# Reshaping a nanobody against a cytoplasmic protein from Desulfobacterales

The surface this nanobody covered belongs to a cytoplasmic protein from Desulfobacterales. It combines a helical region, rich in charged and polar side chains, with neighboring strands and loops that offer hydrophobic patches and exposed backbone. All structures and outcomes here were computed, and none was measured in an experiment.

Target sequence: MTANNDQDDIVIIPHNKLKPETLQALIEDFVGREGSDYGKVKFSFEEKMQQVRRKLRSGRAMITFDQKSQTCNIVSENDPRVKAALNPGK

Starting nanobody: QVQLQESGGGLVQAGGSLKLSCTASGLDSSNYIMGWFRQIARKKREFVASIFSDIGFINYLDSVKGRFIISRDDAKNTLYLQMNSLKPEDTAVYYCAASRLGTGFSTADQVSYWGQGTQVTVSS

The predicted pose of the binder on its target:
């Protein structure tokens, strides 16, 4: 292995590379996993969806694909794995 | 109502080839990771191959790499598995499967929808 193991399995997906219905389903799944127990019912489900969309459009959140688990996720631009993927060492 | 329909199974001699098909109805398979599992005898269903069409990612079980080719025809909403250089140990019931993107496609527990299965028997 030429690179450190965990970061070679993460790929950043531009949100505009996904079909609109695929992106919608991913955002719904992500928001549904967070629930409302955290911070009480501060925002509606639809409002949380729009917040995620705005973060993706502005680049403050990124879509990741883990090649081992074959799982998509939405993470902050400041996530260490995102920074590593955008600036891979040779 | 979601349905995955497999076809193309059968009896084949070792070294032979088969092509499995899976037609999806009631879902847009582009919103899912699609692929194949197999069940050998009384074992758990094991991952064989997967495809995430939007980004072109394809994955294979190590023992089938180079022999099996997964592909998809978007216009027909149909998934294929070309199986070449078949061995007796490939004998199994093969299942078409779909999982949500946030869940993954590494184990049977992650699958949202299954086909009915198609038997592949490889004689020596």
């Amino acid at each position: 292995m030429t690179a450190n193991n965990d970061q070679d399995d993460i790929v950043i997906i531009p949100h505009n590379k996904l079909k609109p219905e695929t992106l919608q389903a991913l955002i719904e799944d992500f928001v549904g996993r967070e629930g409302s127990d955290y911070g009480k019912v501060k925002f509606s489900f639809e409002e949380k969806m729009q917040q995620v969309r705005r973060k993706l459009r502005s680049g403050r959140a990124m879509i990741t694909f883990d090649q081992k688990s074959q799982t998509c996720n939405i993470v902050s631009e400041n996530d260490p794995r995102v920074k590593a993927a955008l600036n891979p060492g040779k | 109502q979601v349905q995955l329909q497999e076809s193309g199974g059968g009896l084949v001699q070792a070294g032979g080839s088969l092509k499995l098909s899976c037609t999806a109805s009631g879902l847009d398979s582009s919103n899912y990771i699609m692929g194949w599992f197999r069940q050998i005898a009384r074992k758990k269903r094991e991952f064989v191959a997967s495809i995430f069409s939007d980004i072109g990612f394809i994955n294979y079980l190590d023992s089938v790499k180079g022999r099996f080719i997964i592909s998809r025809d978007d216009a027909k909403n149909t998934l294929y598995l070309q199986m070449n250089s078949l061995k007796p140990e490939d004998t199994a019931v093969y299942y078409c499967a779909a999982s949500r993107l946030g869940t993954g496609f590494s184990t049977a527990d992650q699958v949202s929808y299954w086909g009915q299965g198609t038997q592949v028997t490889v004689s020596s």

Residues are numbered sequentially along each chain, not by an antibody scheme. Of the nanobody's three binding loops, CDR1 lay against the target's Lys19, Glu21 and Thr22, CDR2 covered a hydrophobic patch around Ile13 and Phe65, and CDR3 ran along Lys68 to Cys72. Each step altered the running best, initially the starting design.

## Step 1: Ser30His + Gly104Lys

Against the running best, Ser30His + Gly104Lys was at a predicted disadvantage in binding. The binder's Ser30 had hydrogen-bonded to the target's Lys19, while Gly104 skimmed target residues 69 to 71. Larger side chains may have crowded either spot, but the variant could not be placed reliably.

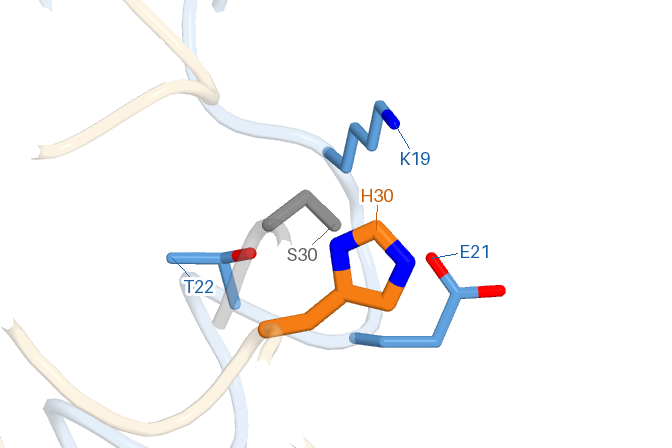
Ser30His near Lys19, Glu21 and Thr22, with the old side chain gray, the new one orange and target residues blue. Here and below, any dashes link polar atoms that lie close in one sampled model; some don't hold up in repeat predictions, and the text doesn't count them.

## Step 2: Gly104Asn + Phe105Val

Adding Gly104Asn + Phe105Val was expected to make binding much weaker. The binder's Phe105 had rested on the target's Gln70 and made a backbone hydrogen bond with Ser69. The new arrangement was uncertain, though losing both an aromatic ring and glycine's flexibility could have unsettled CDR3.

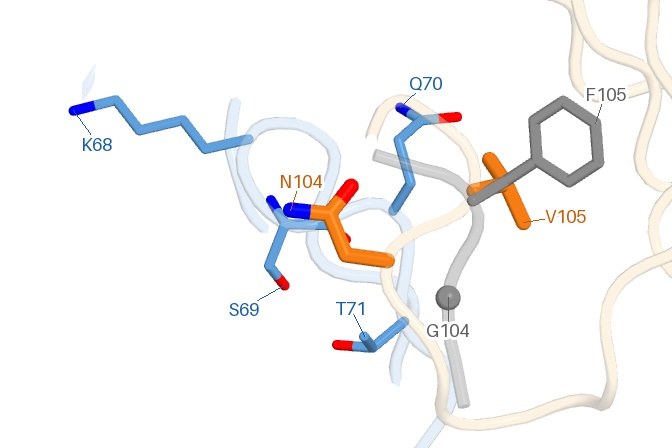
Gly104Asn + Phe105Val beside the target's Lys68, Ser69, Gln70 and Thr71.

## Step 3: Ser30Asp + Leu101Gly

The Ser30Asp + Leu101Gly variant had lower predicted affinity than the running best. In CDR3, Leu101 had held the target's Cys72 through both side-chain packing and a backbone hydrogen bond. Glycine has nothing to pack with, but without a dependable model its effect could not be separated from that of Asp30.

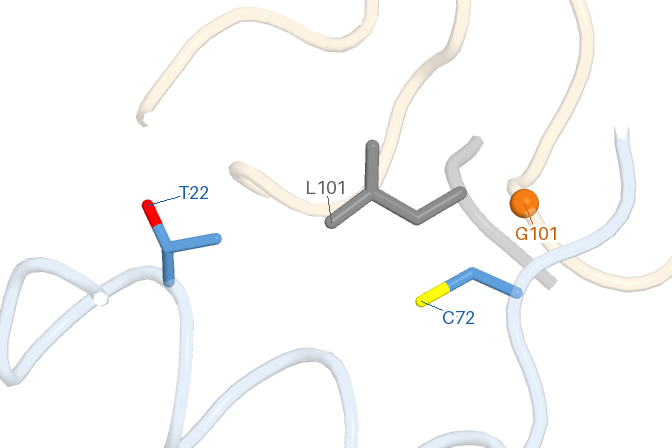
Leu101Gly near the target's Thr22 and Cys72.

## Step 4: Leu101Arg

Leu101Arg alone gave a far worse predicted binder, with no convincing placement on the target. The likely reason was that a long, charged side chain suited the nonpolar contact with the target's Cys72 poorly.

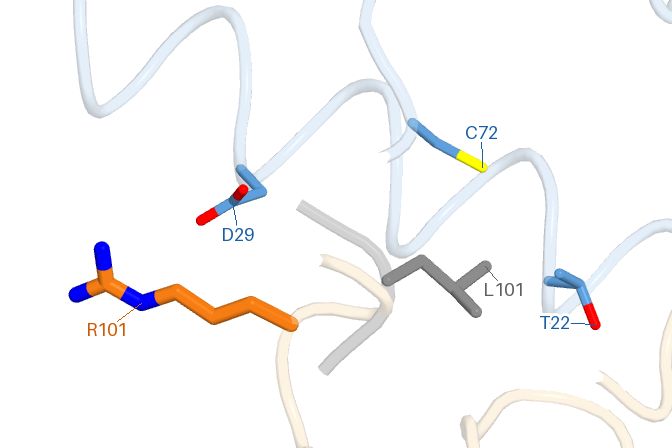
Leu101Arg laid onto the earlier design's pose, with the target's Thr22, Asp29 and Cys72.

## Step 5: Ser30Glu + Ser50Thr + Phe52Leu

In the computational screen, Ser30Glu + Ser50Thr + Phe52Leu was predicted to weaken binding. In CDR2, Ser50 had hydrogen-bonded to the target's Gln70, and Phe52 had nestled against Phe65 and Cys72. Leucine may have filled that space less well, although the variant's contacts were unresolved.

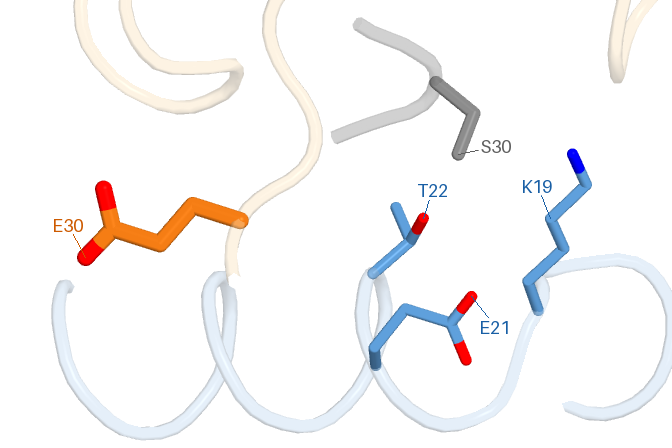
Ser30Glu laid onto the earlier design's pose, near the target's Lys19, Glu21 and Thr22.

## Step 6: Ser30Glu + Ser50His + Phe52Leu

With Ser30Glu + Ser50His + Phe52Leu, the predicted advantage went heavily to the running best, and placement was again unreliable. This variant differed from the previous one only at binder position 50, suggesting that a histidine ring fitted beside the target's Gln70 less well than a small hydroxyl side chain.

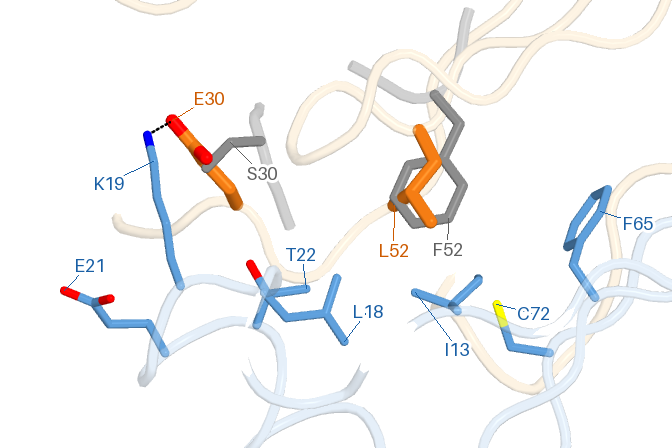
Ser30Glu + Phe52Leu with the target's Ile13, Lys19, Phe65 and Cys72.

## Step 7: Ser30Trp + Asn31Val + Phe52Ile

Introducing Ser30Trp + Asn31Val + Phe52Ile was expected to weaken binding. The binder's Asn31 had hydrogen-bonded to the target's Thr22, which valine's side chain cannot do. Ser30's hydroxyl and Phe52's ring were also gone, and no trustworthy model showed which loss mattered.

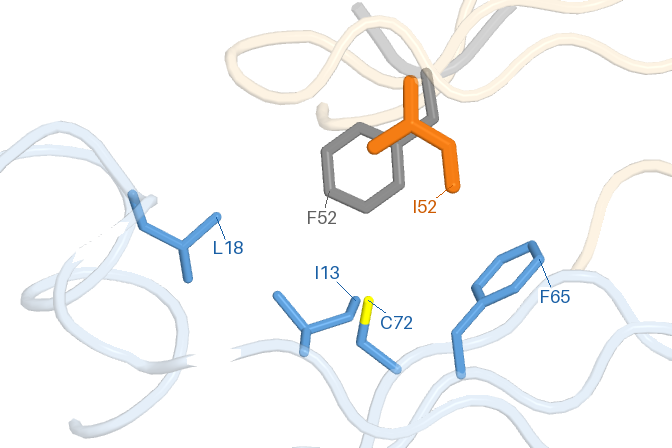
Phe52Ile among the target's Ile13, Leu18, Phe65 and Cys72.

## Step 8: Thr103Ser + Gln110Asn

Predicted affinity was higher for Thr103Ser + Gln110Asn, which became the running best. Binder position 103 only grazed the target's Thr71 before and after, and position 110 made no lasting contact. Nearby, the binder's Ser106 exchanged hydrogen bonds to the target's Lys68 and Ser69 backbone for packing against Ser69. These contacts did not explain the gain.

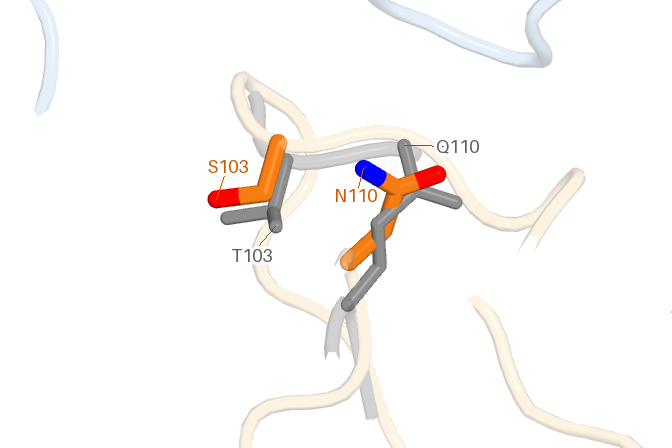
Thr103Ser + Gln110Asn, with no target residue close enough to be drawn.

## Step 9: Phe52Tyr + Leu101Arg + Ser103Asn

Phe52Tyr + Leu101Arg + Ser103Asn made a much poorer predicted binder, which docked differently. Tyr52 left the target's Phe65 and Cys72 to hydrogen-bond with Asp29 and the backbone of Ala25 and Leu26. Arg101 abandoned Cys72 for a salt bridge with the target's Glu21, close to the like-charged Lys19, while Asn103 brushed Ala25 and Glu28. The new polar contacts apparently could not replace the hydrophobic ones.

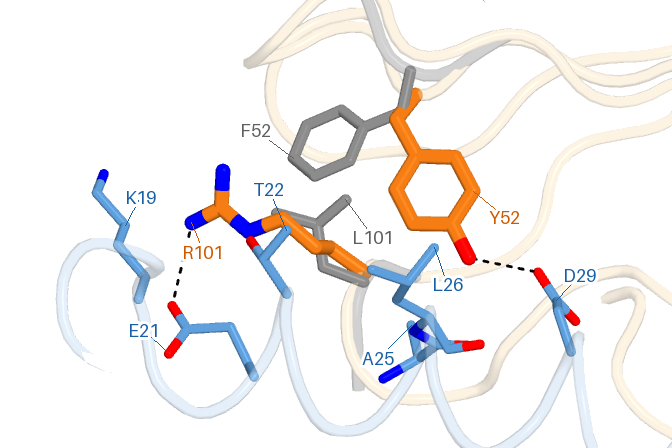
Phe52Tyr + Leu101Arg with the old binder laid onto the new pose, near the target's Lys19, Glu21, Ala25, Leu26 and Asp29.

## Step 10: Gly102Ala

Gly102Ala was predicted to strengthen binding and was carried forward. Where glycine had made only glancing contacts, alanine's methyl group settled against the target's Asp29. The binder's Arg100 gained a salt bridge to that same aspartate, Phe52 reached Ile13, and Leu101 reached Thr22, although binder residues 30 and 54 lost their hydrogen bonds to Thr22. The methyl probably filled a small gap and may have stiffened CDR3.

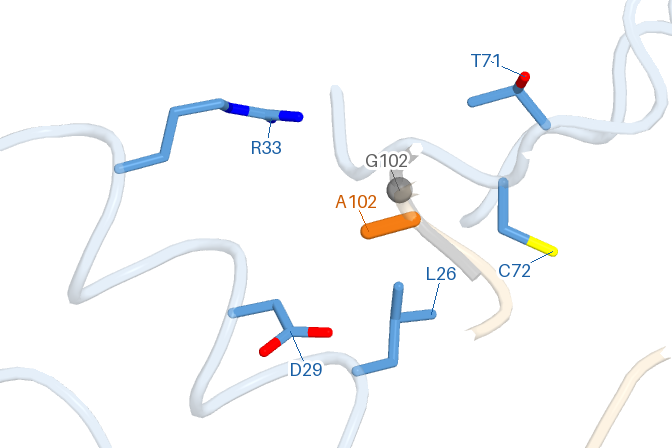
Gly102Ala with the target's Leu26, Asp29, Arg33, Thr71 and Cys72.

## Step 11: Asn31Asp + Ser99Ala

For Asn31Asp + Ser99Ala, the computed comparison strongly favored the running best. Asp31 kept the hydrogen bond to the target's Thr22 but lost its packing against Glu21 and Thr22. Binder position 99 had no steady target contact either way. Repulsion from Glu21 or a change within CDR3 was possible, but the contacts did not settle the cause.

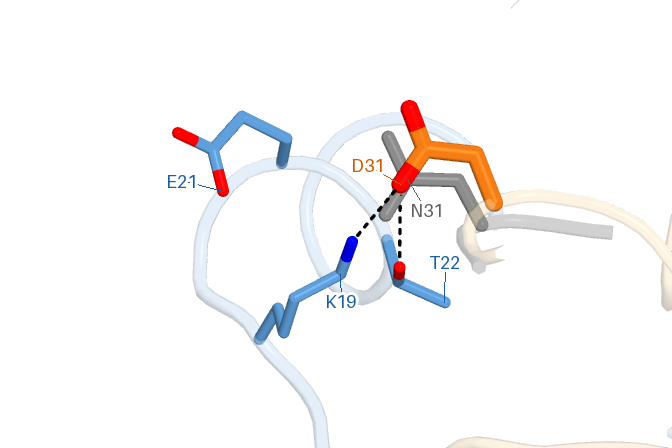
Asn31Asp near the target's Lys19, Glu21 and Thr22.

## Step 12: Asn31Thr + Ile33Val + Gly104Arg

Adding Asn31Thr + Ile33Val + Gly104Arg was expected to loosen binding greatly. Thr31 touched the target's Glu21 and Ala25 but lost the Thr22 hydrogen bond, and the shorter Val33 hardly reached Gln70. Arg104 leaned on the target's Ser69, while the binder's Ile55 slipped off Lys17 and Phe65. Gains elsewhere, including Asp54's renewed bond to the target's Thr22, seemingly fell short.

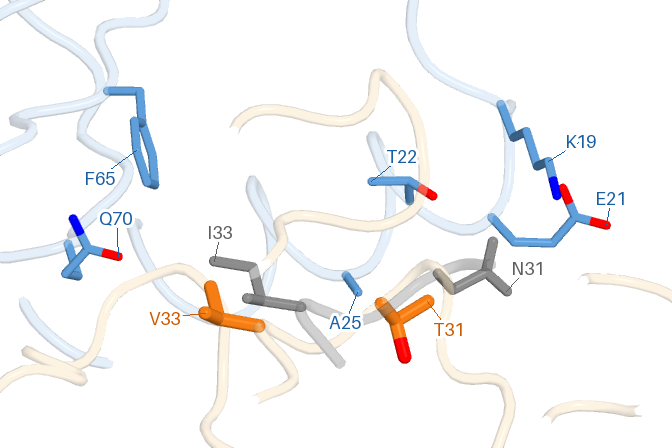
Asn31Thr + Ile33Val with the target's Glu21, Thr22, Ala25, Phe65 and Gln70.

## Step 13: Ile55Asp + Leu101Phe

Modelled affinity for Ile55Asp + Leu101Phe was far below that of the running best, and the complex was poorly defined. The binder's Ile55 had sat against the target's Ile13, Lys17 and Phe65, a largely greasy setting where a carboxylate would be costly. Phe101 may also have been too bulky beside the target's Thr22 and Cys72.

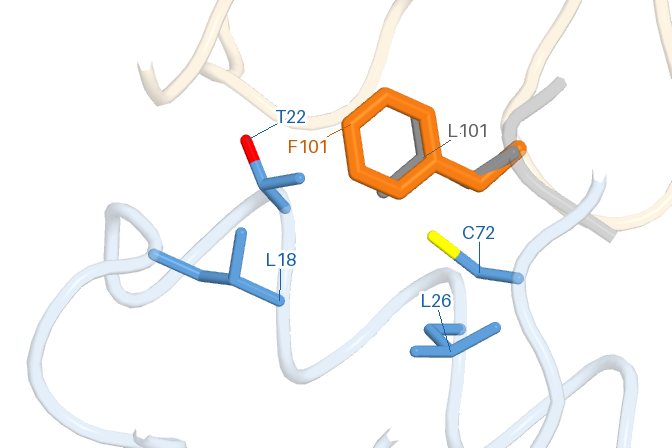
Leu101Phe laid onto the earlier design's pose, with the target's Leu18, Thr22, Leu26 and Cys72.

## Step 14: Ser30Ile + Asp54Glu + Ser103Glu

Ser30Ile + Asp54Glu + Ser103Glu brought essentially no change in predicted binding and was not kept. Ile30 lay against the target's Lys19, Glu54 kept the bond to Lys19's backbone and added one to Thr22, and Glu103 formed a salt bridge with Arg33. However, the binder's Phe52 lost Ile13 and its Leu101 lost Thr22, perhaps cancelling those gains.

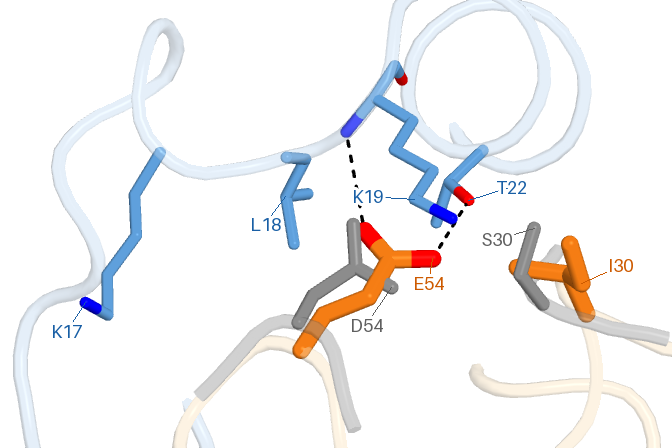
Asp54Glu + Ser30Ile with the target's Lys17, Leu18, Lys19 and Thr22.

## Step 15: Ile33Phe + Phe105Leu

The screen predicted that Ile33Phe + Phe105Leu would weaken binding sharply. Phe33 kept the target's Gln70 and reached Phe65, but the binder's Phe52 lost both Phe65 and Ile13, as though displaced. Leu105 lost the backbone hydrogen bond to the target's Ser69 and only skimmed Gln70. Either change could have been responsible.

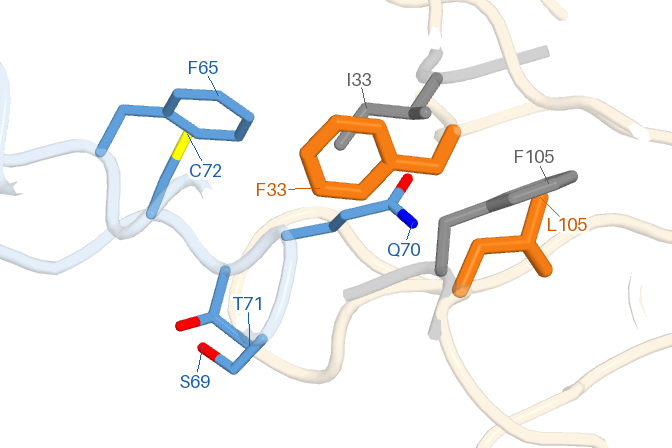
Ile33Phe + Phe105Leu with the target's Phe65, Ser69, Gln70 and Cys72.

## Step 16: Asn31Asp + Asp54Val + Ala102Gly

Asn31Asp + Asp54Val + Ala102Gly roughly tied with the running best in predicted binding and was set aside. Val54 gave up the hydrogen bond to the target's Lys19 backbone but lay against Lys17 and Leu18. Asp31 kept its bond to Thr22 and touched Lys19, which gained a salt bridge from the binder's Asp28. Gly102 lost the target's Asp29, undoing an earlier benefit that the other two substitutions may have offset.

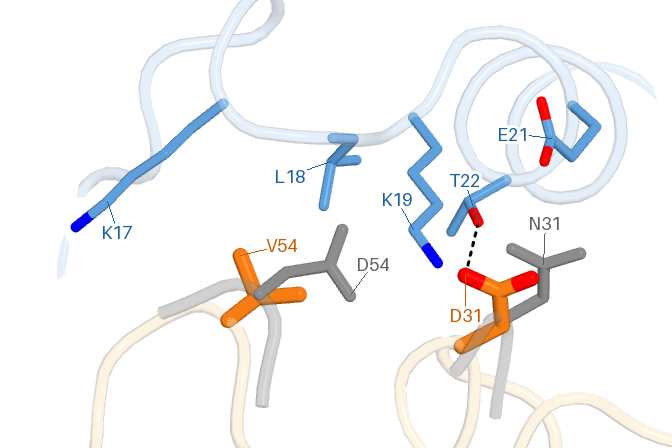
Asp54Val + Asn31Asp with the target's Lys17, Leu18, Lys19, Glu21 and Thr22.

## Step 17: Ile33Leu + Asp54Gly + Ser103Gly

Adding Ile33Leu + Asp54Gly + Ser103Gly was expected to make binding weaker. Leu33 retained the target's Gln70, and Gly103 still grazed Thr71. Gly54, however, lost Leu18 and the bond to Lys19, while the binder's Phe52 and Ile55 each shed a contact. Stripping the side chain from position 54 plausibly loosened CDR2, though it was not tested alone.

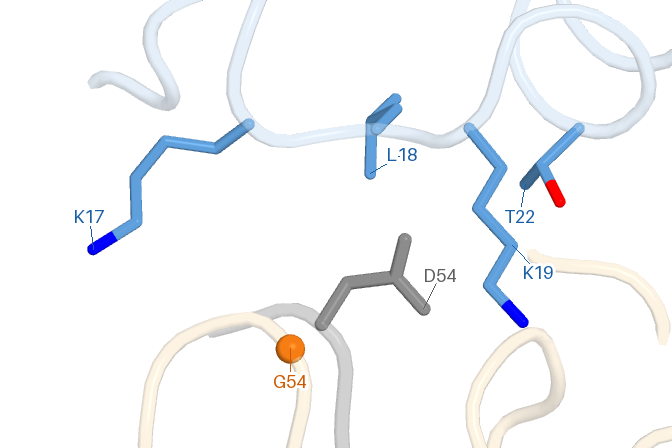
Asp54Gly near the target's Lys17, Leu18, Lys19 and Thr22.

## Step 18: Ile33Val + Ser106Asn

The Ile33Val + Ser106Asn variant had much lower computed affinity. Asn106 met the target's Ser69 as serine had, but Val33 again fell short of Gln70. The binder's Phe52 lost Ile13 and Leu18, and the hydrogen bond to the target's Thr22 passed from Asn31 to Asp54. Both Val33 variants fared poorly, hinting that isoleucine's extra carbon helped support the interface.

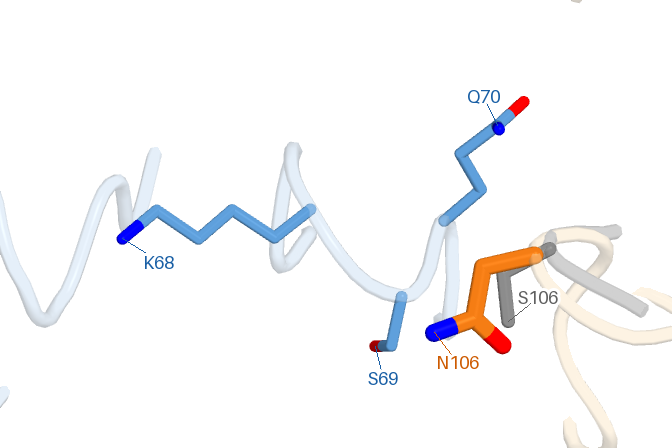
Ser106Asn beside the target's Lys68, Ser69 and Gln70.

## Step 19: Asn31Asp + Asp54Val + Ser112Asn

Asn31Asp + Asp54Val + Ser112Asn gave a better predicted binder and became the running best. The binder's Asp31 and Asp28 both formed salt bridges with the target's Lys19, and Asp31 kept its Thr22 bond despite sitting near the like-charged Glu21. Val54 covered the target's Lys17 and Leu18, and Leu101 also reached Leu18, while binder residues 33, 52 and 55 each lost a contact. Asn112 made no steady contact.

Compared with step 16, this variant kept Ala102 and added Asn112. Keeping alanine probably mattered, though Asn112 could not be ruled out. Asp31 had also appeared in step 11, so its value seemed to depend on the accompanying substitutions.

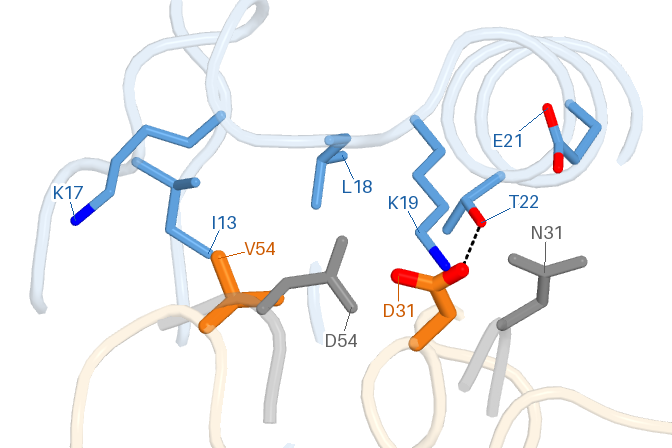
Asn31Asp + Asp54Val with the target's Lys17, Leu18, Lys19, Glu21 and Thr22.

## The final design

The overall best came from step 19 and carried Asn31Asp + Asp54Val + Gly102Ala + Thr103Ser + Gln110Asn + Ser112Asn. It was predicted to bind far better than the starting nanobody, with a confidently modelled interface.

Final nanobody: QVQLQESGGGLVQAGGSLKLSCTASGLDSSDYIMGWFRQIARKKREFVASIFSVIGFINYLDSVKGRFIISRDDAKNTLYLQMNSLKPEDTAVYYCAASRLASGFSTADNVNYWGQGTQVTVSS

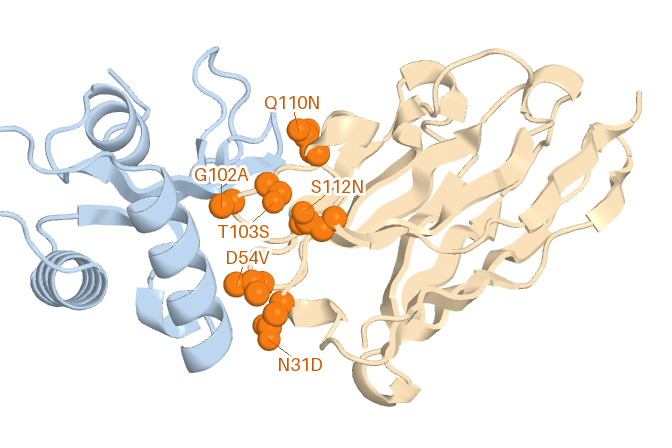
The whole final complex, with the target pale blue, the binder pale orange and side chains that differ from the start as orange spheres.

## What this target wants from a binder

The predictions favored a hydrophobic center, with the binder's Ile33, Phe52, Ile55 and Phe57 around the target's Phe65, and Val54 against Lys17 and Leu18. In CDR3, they favored Leu101 against the target's Cys72 and Phe105 against Gln70, with backbone hydrogen bonds to Cys72 and Ser69. Small side chains suited the gaps: Ser50 bonded to the target's Gln70, and Ala102 rested against Asp29.

At the rim, the preferred design paired the binder's Asp28 and Asp31 with the target's Lys19, and its Arg100 with Asp29. Extra salt bridges did not guarantee a predicted gain when central packing slipped.

The clearest substitution to avoid was arginine at binder position 101. Variants that replaced Ile33, Phe52, Ile55 or Phe105, or enlarged Gly104, also all fared worse in the predictions, although each carried other substitutions that may have shared the blame.